The target was an FHA domain-containing protein from Gammaproteobacteria.

Target sequence: MSKLTLSFKGTVLRVYPVLAGSMFIGNDPECTVHIDSLAVAPKHARIDTQDGTSVLVDLESEGGTFVNNERITKHMLKDGDIIRVGKHTLNYKFEPPMPDEETLTMEIDLARDIPHASDQPPPAPEPEPAPETPTIPEGKRRAWLQILTGQNLGKTLSLNRSMTNLGKPGVATAVITRRQNGYFLSHLEGEKTPLVGDRAIGDQSVKLNDGDIITIGNVKMQFFLD

Starting nanobody (VHH), numbered sequentially along the chain: QVQLVESGGGLVQPRGSLRLSCAASGFTFSSNPMSWYRQAPGKEREMVSTINSRGTVTNYSDSVKGRFTISRDNAKNTVYLHMNSLKPEDTAVYYCNAASPDGGPWGQGTQVTVSS

Computed backbone of the complex, before any changes:
């Protein structure tokens, strides 16, 4: 999960997850990245994220938007980019799944579709005995990965967050999204998409099944669902 | 008191067979996937085979596929590795591992030597 770290005079103020779609930066309280400063326009800049690529767009701000001390109008964000808006900085970090619970928790809470019931349909009708097999939705079952190759051989990673980023930034990265109906693998970065078994996933989100072998770059992992 | 105890290693001639066992205690064996790994002298440890908690899904490294078979007996808290058509390249210390969500324990290993 990529993130933005908002700072002022070297002091970190807040960390934001980079969400799919548009994120506005500005002094308007409705901006996703709200900067309460007269040096910042109400809607100063926008970050558009699609298919794991984030593009920063200046919205014709008076003060301008800068990346690495260069004024930009449109710029594809790269790991380590330093965005300056007014006197504030936003450090862009592309990271494989680091367990940032605050960021992941915010995404779960901001799933926006919890009242939409995207996690599950309305509660099943009355607990009627008909299909009485207790079925736990796969996304509520515990899941983890075990690394099968490389320097981290045998290590496990619990998939207890809404999003878990995997891989090595700049080489190959992917994300596992925890949904109510299961765990889904998607491509973020790299020339070759991840494999599930022998099949490349392409630009699709692919549901993972217990025992599936995932390959990202040269690293194999096994998915387990309890 | 989680413990994994490998056994069944030894010296065997090429094209021979051997069965490794890993007895587990101190955790809920039937809820955990199990794995076999090996480490040859001077090489990094590598995955050999994995089996899910129910015993219904198995995986093998390409170097052993078709020759080795992993199985488990959840009533006996034991995972097995049947090794057939052994080659000198299979000489290694073999380890079992419980692939639990919290990071599984490793056994102490059992030596398998395939000599011509």
């Amino acid at each position: 999960m990529s993130k933005l770290t908002l700072s002022f005079k070297g002091t970190v103020l807040r960390v934001y997850p980079v969400l799919a779609g548009s994120m506005f930066i500005g002094n308007d309280p409705e901006c996703t990245v709200h900067i309460d400063s007269l040096a910042v326009a109400p809607k100063h800049a926008r970050i558009d994220t699609q298919d794991g690529t984030s593009v920063l767009v200046d919205l014709e701000s008076e003060g301008g938007t800068f990346v690495n001390n260069e004024r930009i109008t449109k710029h594809m964000l790269k790991d380590g980019d330093i965005i300056r808006v007014g006197k504030h900085t936003l450090n862009y970090k592309f990271e494989p799944p680091m367990p940032d619970e605050e960021t992941l928790t915010m995404e779960i809470d901001l799933a926006r579709d919890i009242p939409h019931a995207s996690d599950q349909p309305p509660p099943a009708p009355e607990p009627e005995p008909a299909p009485e097999t207790p079925t736990i939705p796969e996304g509520k079952r515990r899941a983890w990965l075990q690394i099968l190759t490389g320097q981290n051989l045998g290590k496990t990673l619990s998939l207890n967050r809404s999003m878990t980023n995997l891989g090595k930034p700049g080489v190959a990265t992917a994300v596992i999204t925890r949904r109510q109906n299961g765990y889904f693998l998607s491509h973020l970065e790299g020339e070759k998409t991840p494999l599930v078994g022998d099949r490349a996933i392409g630009d699709q989100s692919v549901k993972l099944n217990d025992g599936d072998i995932i390959t990202i770059g040269n690293v194999k992992m096994q998915f387990f669902l309890d | 008191q989680v413990q994994l105890v490998e056994s069944g290693g030894g010296l065997v001639q090429p094209r021979g067979s051997l069965r490794l066992s890993c007895a587990a205690s101190g955790f809920t064996f039937s809820s955990n996937p199990m794995s076999w790994y090996r480490q040859a002298p001077g090489k990094e440890r590598e995955m050999v085979s994995t089996i899910n908690s129910r015993g219904t899904v198995t995986n093998y490294s390409d170097s052993v596929k078709g020759r080795f078979t992993i199985s488990r007996d959840n009533a006996k808290n034991t995972v097995y590795l049947h090794m057939n058509s052994l080659k000198p390249e299979d000489t290694a210390v073999y380890y079992c591992n419980a692939a639990s969500p919290d990071g599984g324990p490793w056994g102490q290993g059992t030596q398998v030597t395939v000599s011509s």

All structures and outcomes were computed rather than measured, with each effect derived by comparing predicted interfaces.

## Variant 1

With P33L+S35F+G103L installed, the nanobody was predicted to be a far inferior binder, and the starting design remained the working design. In its CDR1, Pro33 had rested against target Trp144 and Phe224 while Ser35 grazed target Gln146. The CDR3 Gly103 backbone had hydrogen-bonded to target Thr156. Three larger side chains may have crowded these sites, but no reliable pose emerged to show it.

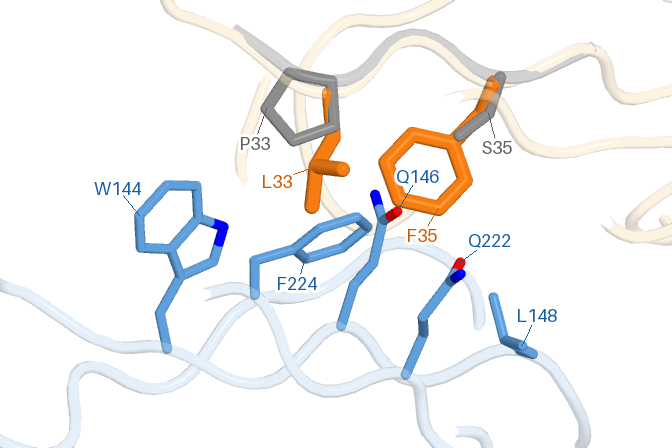
P33L+S35F overlaid on the earlier pose, with old side chains gray, new ones orange and target residues, including Trp144, Gln146 and Phe224, blue. Each close-up shows one of several predicted models, with close polar atoms joined by dashes; the description keeps to bonds found in a majority of the models.

## Variant 2

With P101M+G103Y, predicted binding weakened sharply, and the swaps were dropped. Binder Pro101 had contacted target Arg142 and Trp144, and its backbone had hydrogen-bonded to target Thr156 and Ser158. The variant's placement was uncertain. Proline restricts a backbone and glycine permits unusual turns, so replacing both may have reshaped CDR3.

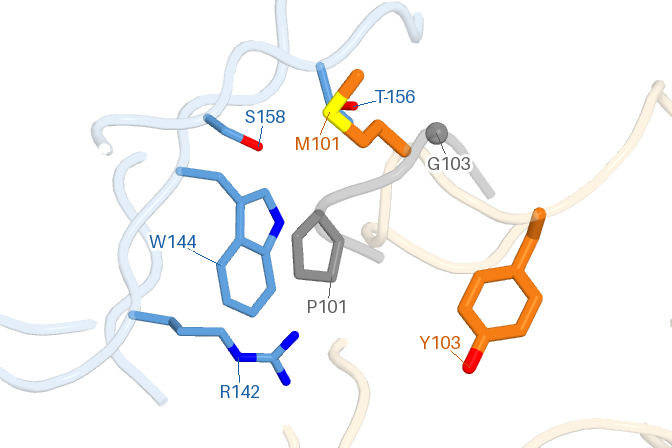
P101M+G103Y overlaid on the earlier pose, with target Arg142, Trp144, Thr156 and Ser158.

## Variant 3

When T50I+N59D+P101E was introduced into the working design, modelled binding was greatly weakened, and the variant was discarded. In the binder's CDR2, Thr50 had hydrogen-bonded to target Gln222, and Asn59 to the backbone of target Gly211. Isoleucine lacks a hydroxyl, and aspartate lacks asparagine's donor group. Either loss, or that of binder Pro101, could have mattered, but no dependable pose was obtained.

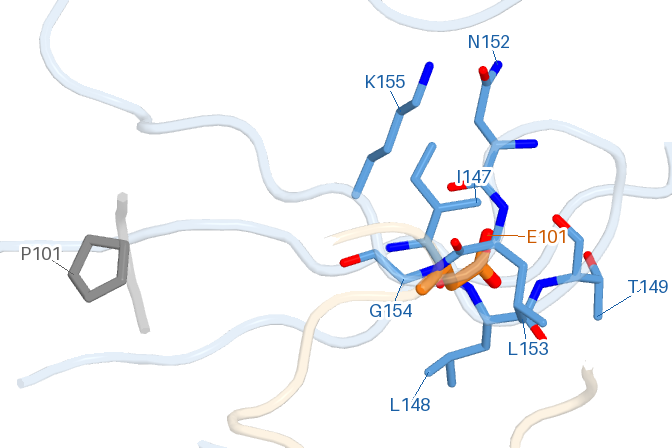
P101E overlaid on the earlier pose, with target residues including Leu148, Leu153 and Lys155.

## Variant 4

According to the model, A99L+D102G likely diminished binding severely, so neither CDR3 swap was kept. Binder Ala99 had lain against target Phe224 with its backbone hydrogen-bonded to target Trp144, whereas binder Asp102 had only brushed target Thr156. Branched leucine may have fitted poorly, although the complex was too uncertain to separate the two swaps.

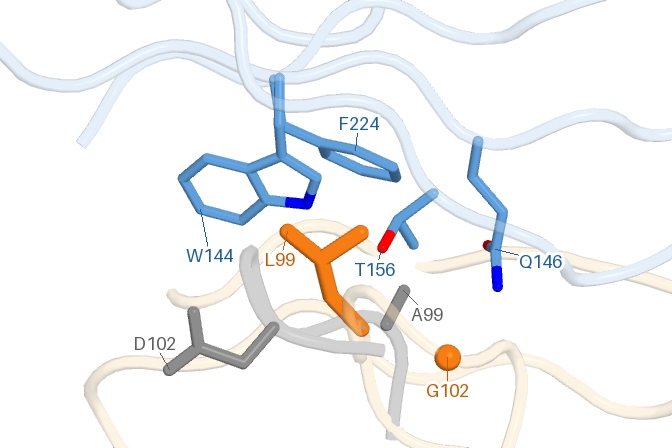
A99L+D102G overlaid on the earlier pose, with target Trp144, Gln146, Thr156 and Phe224.

## Variant 5

P33A+A99L+S100G probably impaired binding heavily in the prediction, and was set aside. Binder Pro33 and Ala99 had both met target Trp144 and Phe224, while binder Ser100 made only glancing contact. Shrinking one residue and enlarging the other may have spoiled the fit against these aromatic rings, though no convincing pose was found.

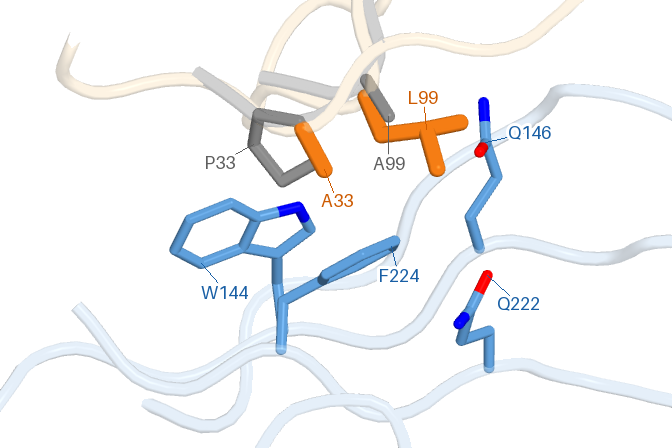
P33A+A99L overlaid on the earlier pose, with target Trp144, Gln146, Gln222 and Phe224.

## Variant 6

Predicted binding after P33V+A99V+D102K deteriorated greatly, leaving the working design unchanged. Valine, which branches close to the backbone, replaced both binder residues beside target Trp144 and Phe224, and lysine reversed a charge near target Thr156. The new contacts could not be assigned reliably, so the cause remained open.

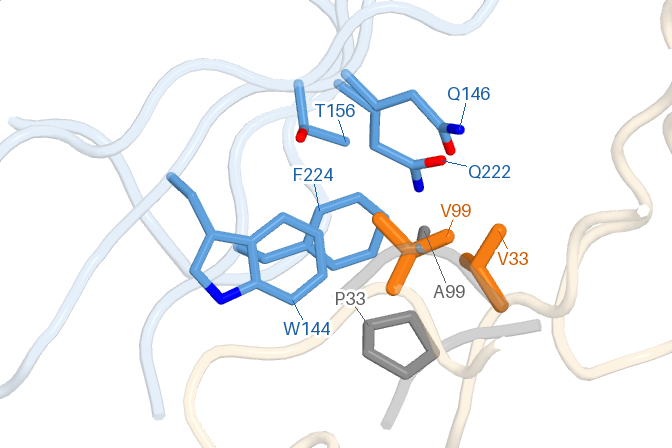
P33V+A99V with target Trp144, Gln146, Thr156, Gln222 and Phe224.

## Variant 7

With P33Y+V57W+A99I installed, the nanobody was expected to be a much poorer binder, and the swaps were dropped. Binder Val57, in CDR2, had sat against target Gly211, and the other two swaps again faced target Trp144 and Phe224. No trustworthy pose resulted, suggesting that added hydrophobic surface was not sufficient without a matching shape.

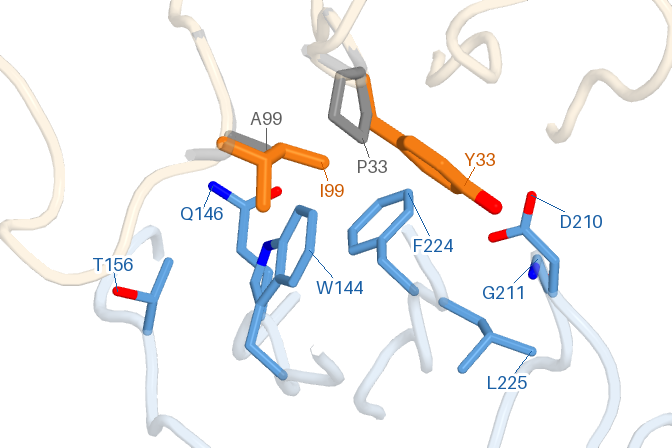
P33Y+A99I overlaid on the earlier pose, with target residues including Trp144, Gly211 and Phe224.

## Variant 8

With P33V+S35K+T50D, computed binding weakened steeply, and the variant was not kept. Besides replacing binder Pro33, it put charges where neutral Ser35 and Thr50 had met target Gln146 and Gln222, respectively. Burying charged groups is costly and may have contributed, but the binder could not be placed with confidence.

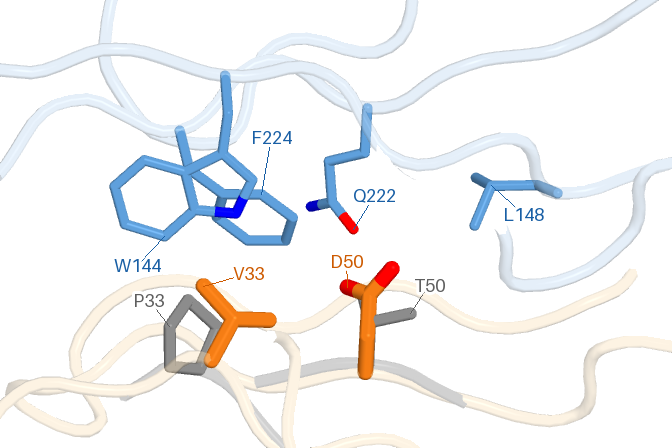
P33V+T50D overlaid on the earlier pose, with target Trp144, Leu148, Gln222 and Phe224.

## Variant 9

When S35Q+V57S+G103N was introduced, predicted binding was greatly weakened, and the starting design was retained. The swaps lengthened the binder side chain near target Gln146, made the one against target Gly211 polar, and replaced the glycine bonded to target Thr156. All three could form hydrogen bonds in principle, but without a credible pose the loss went unexplained.

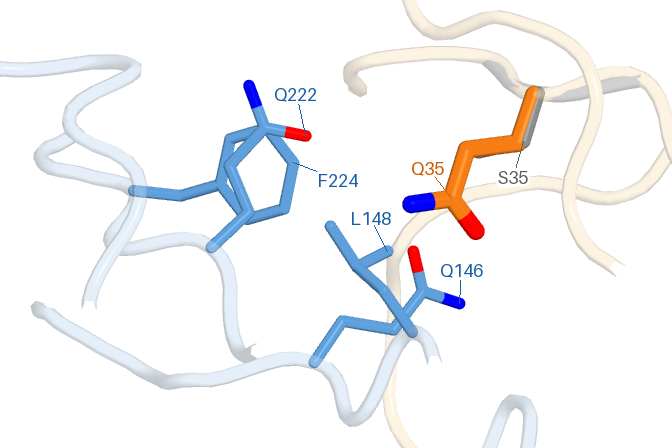
S35Q overlaid on the earlier pose, with target Gln146, Leu148, Gln222 and Phe224.

## Variant 10

According to the model, R54K+A99S likely enhanced binding greatly, and this variant became the working design. Binder Ser99 kept alanine's contact with target Phe224 and hydrogen-bonded to both target Trp144 and Gln146, the latter a new partner. In CDR2, Lys54 still placed a positive charge near target Arg141, as arginine had. The backbone bond from binder Pro101 to target Ser158 disappeared.

A small hydroxyl plausibly suited a site where aromatic rings adjoin a glutamine amide, although neither swap was tested alone.

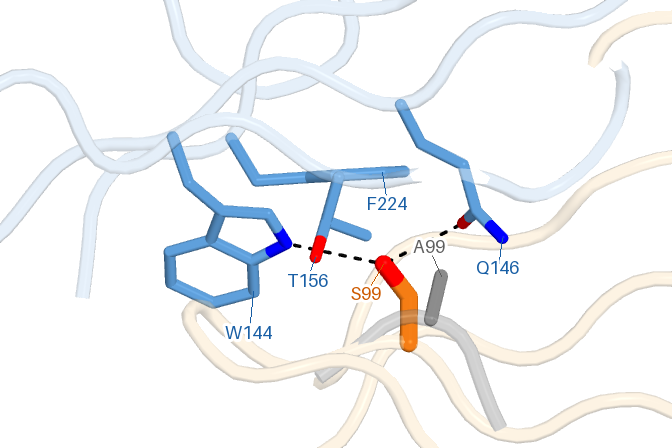
A99S with the old binder overlaid on the new pose, showing target Trp144, Gln146, Thr156 and Phe224.

## Variant 11

S31R+G103A probably impaired binding in the model, and was not carried forward. In CDR1, Arg31 formed a salt bridge with target Asp226, which serine had scarcely reached. Binder Ala103, however, lost glycine's backbone bond to target Thr156 and made no lasting contact.

Elsewhere, binder Tyr37 gained contacts with target Gln146 and Gly154, the Ser99 backbone bonded to target Trp144, and Lys54 no longer lay near target Arg141. Binder Asn59 and Asn97 lost their hydrogen bonds to target Gly211 and Gln146, respectively. The lost bonds may have outweighed the gains, including the new charge pair.

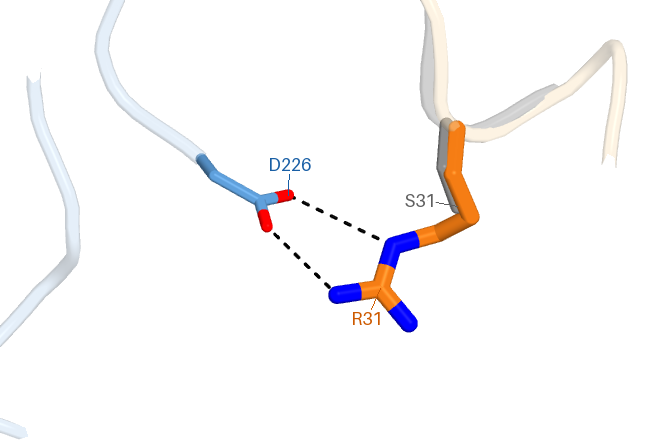
S31R with target Asp226.

## Variant 12

Predicted binding after S99W+S100R+D102G improved, and this variant became the working design. Binder Trp99 kept a hydrogen bond to target Gln146, lost the one to Trp144, and packed against target Trp144, Leu145, Gln146, Thr156, Gln222 and Phe224. Binder Arg100 only skimmed the target, giving up the backbone bond that Ser100 had made to target Thr156. Gly102 instead formed a main-chain hydrogen bond with the Thr156 backbone.

Binder Ser35 and framework Tyr37 gained hydrogen bonds to target Gln146, and Tyr37 also bonded to the target Ile147 backbone. Lys54 was no longer near target Arg141, and Val57 and Asn59 lacked their earlier contacts with target Gly211.

The flat indole, which can also donate a hydrogen bond, plausibly suited this mixed aromatic and polar strand surface. Size alone was therefore unlikely to explain the earlier losses at binder position 99. Gly102 had also appeared in variant 4, so any benefit from it seemed to depend on its neighbors.

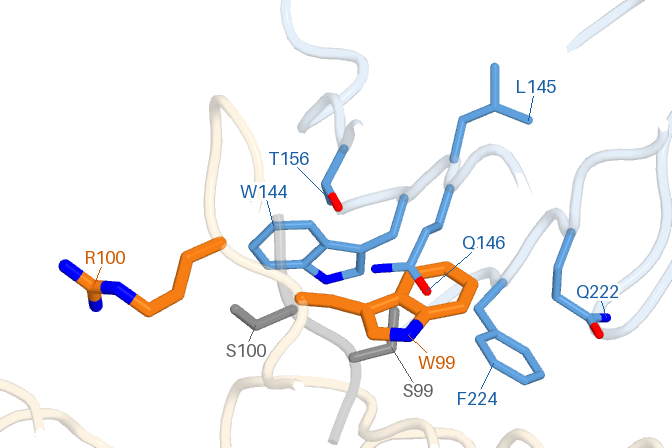
S99W+S100R with target Trp144, Leu145, Gln146, Thr156, Gln222 and Phe224.

## Variant 13

With W99A+R100G+G102D installed, the nanobody was predicted to be a far inferior binder, and the working design stood. Binder Ala99 retained only a contact with target Phe224 and a backbone bond to target Trp144. Asp102 lost glycine's main-chain bond to target Thr156, Tyr37 lost its bonds to target Gln146 and Ile147, and Thr50 left target Phe224.

The backbone of binder Gly100 bonded to target Trp144, those of Pro101 and Gly103 bonded to target Thr156, and Val57 returned to target Gly211. These gains apparently could not replace the indole's broad packing and the lost hydrogen bonds.

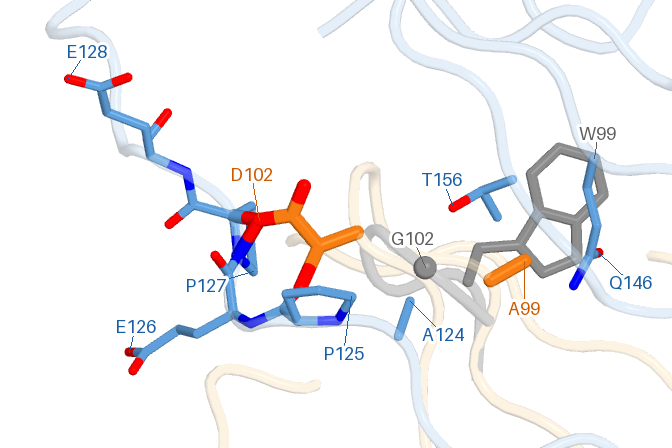
W99A+G102D with the old binder overlaid on the new pose, showing target Ala124 through Glu128, Gln146 and Thr156.

## Variant 14

With T50I+G103R, modelled binding weakened sharply, and both swaps were rejected. Binder Thr50 had hydrogen-bonded to target Gln222 and touched target Phe224, a dual role that isoleucine cannot fill. Binder Gly103 now only grazed target Gly154 and Thr156, so any value it had may have lain in loop shape. No reliable pose was available to check either explanation.

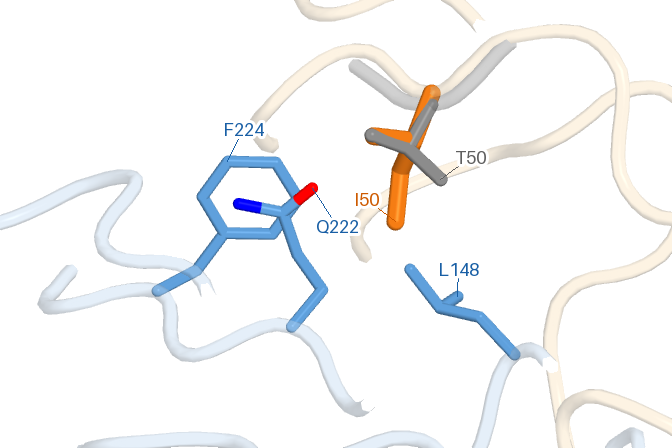
T50I overlaid on the earlier pose, with target Leu148, Gln222 and Phe224.

## Variant 15

When R100Y+P101V+G104Y was introduced into the working design, predicted binding was greatly weakened, and the variant was discarded. Binder Pro101 had rested on target Trp144, whereas Arg100 made little contact and Gly104 none that persisted. The pose became uncertain, perhaps because replacing proline and glycine while adding two rings distorted CDR3.

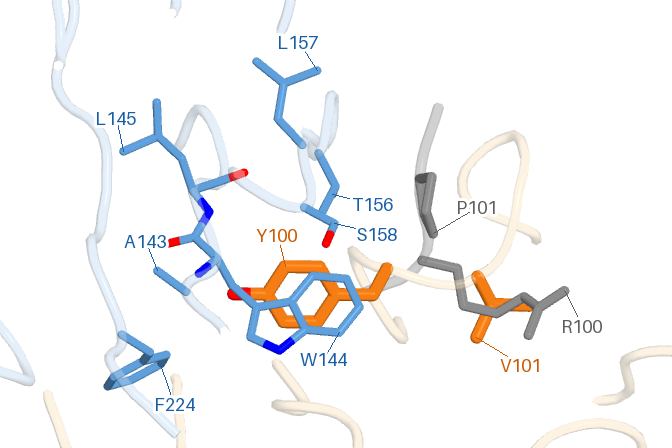
R100Y+P101V overlaid on the earlier pose, with target residues including Trp144, Thr156 and Phe224.

## Final design

The best design was variant 12, which differed from the start by R54K+A99W+S100R+D102G. It was predicted to bind far better, through a confidently modelled interface.

Final sequence: QVQLVESGGGLVQPRGSLRLSCAASGFTFSSNPMSWYRQAPGKEREMVSTINSKGTVTNYSDSVKGRFTISRDNAKNTVYLHMNSLKPEDTAVYYCNAWRPGGGPWGQGTQVTVSS

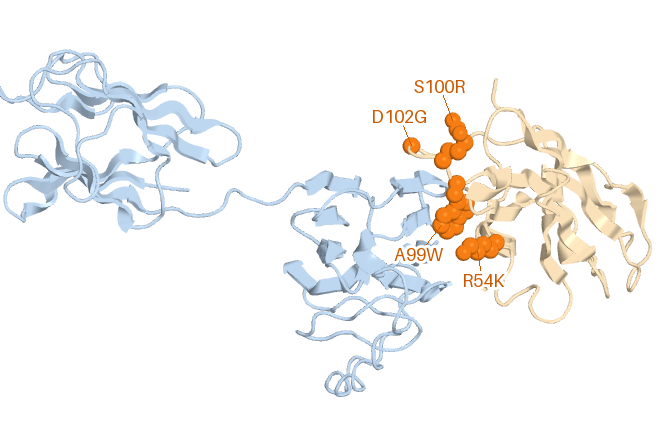
The final complex, with the target pale blue, the binder pale orange and side chains that differ from the start as orange spheres.

The predictions favored a binder that covered target Trp144 and Phe224 while hydrogen-bonding to Gln146 and Gln222. At binder position 99, they favored side chains able to both pack and hydrogen-bond, first serine and then tryptophan. Around it, the preferred design had Pro33 and Pro101 against the aromatic patch, and Gly102 paired with the target Thr156 backbone.

Neutral polar binder residues supplied much of the rest: Ser35, Tyr37 and Asn97 bonded to target Gln146, Thr50 and Asn59 to target Gln222, Asn52 to target Asp210, and Ser53 to target Asp226. Framework Tyr37, Arg45 and Trp106 packed against target Leu153, and Met47 against target Leu148. Lys54 and Arg100 had no evident interface role.

The predictions disfavored variants with leucine, valine or isoleucine at binder position 99, larger residues at 35, or replacements for Pro33, Thr50, Pro101 or Gly103. Because every swap was made alongside others, these are cautions about combinations rather than proven rules for single positions.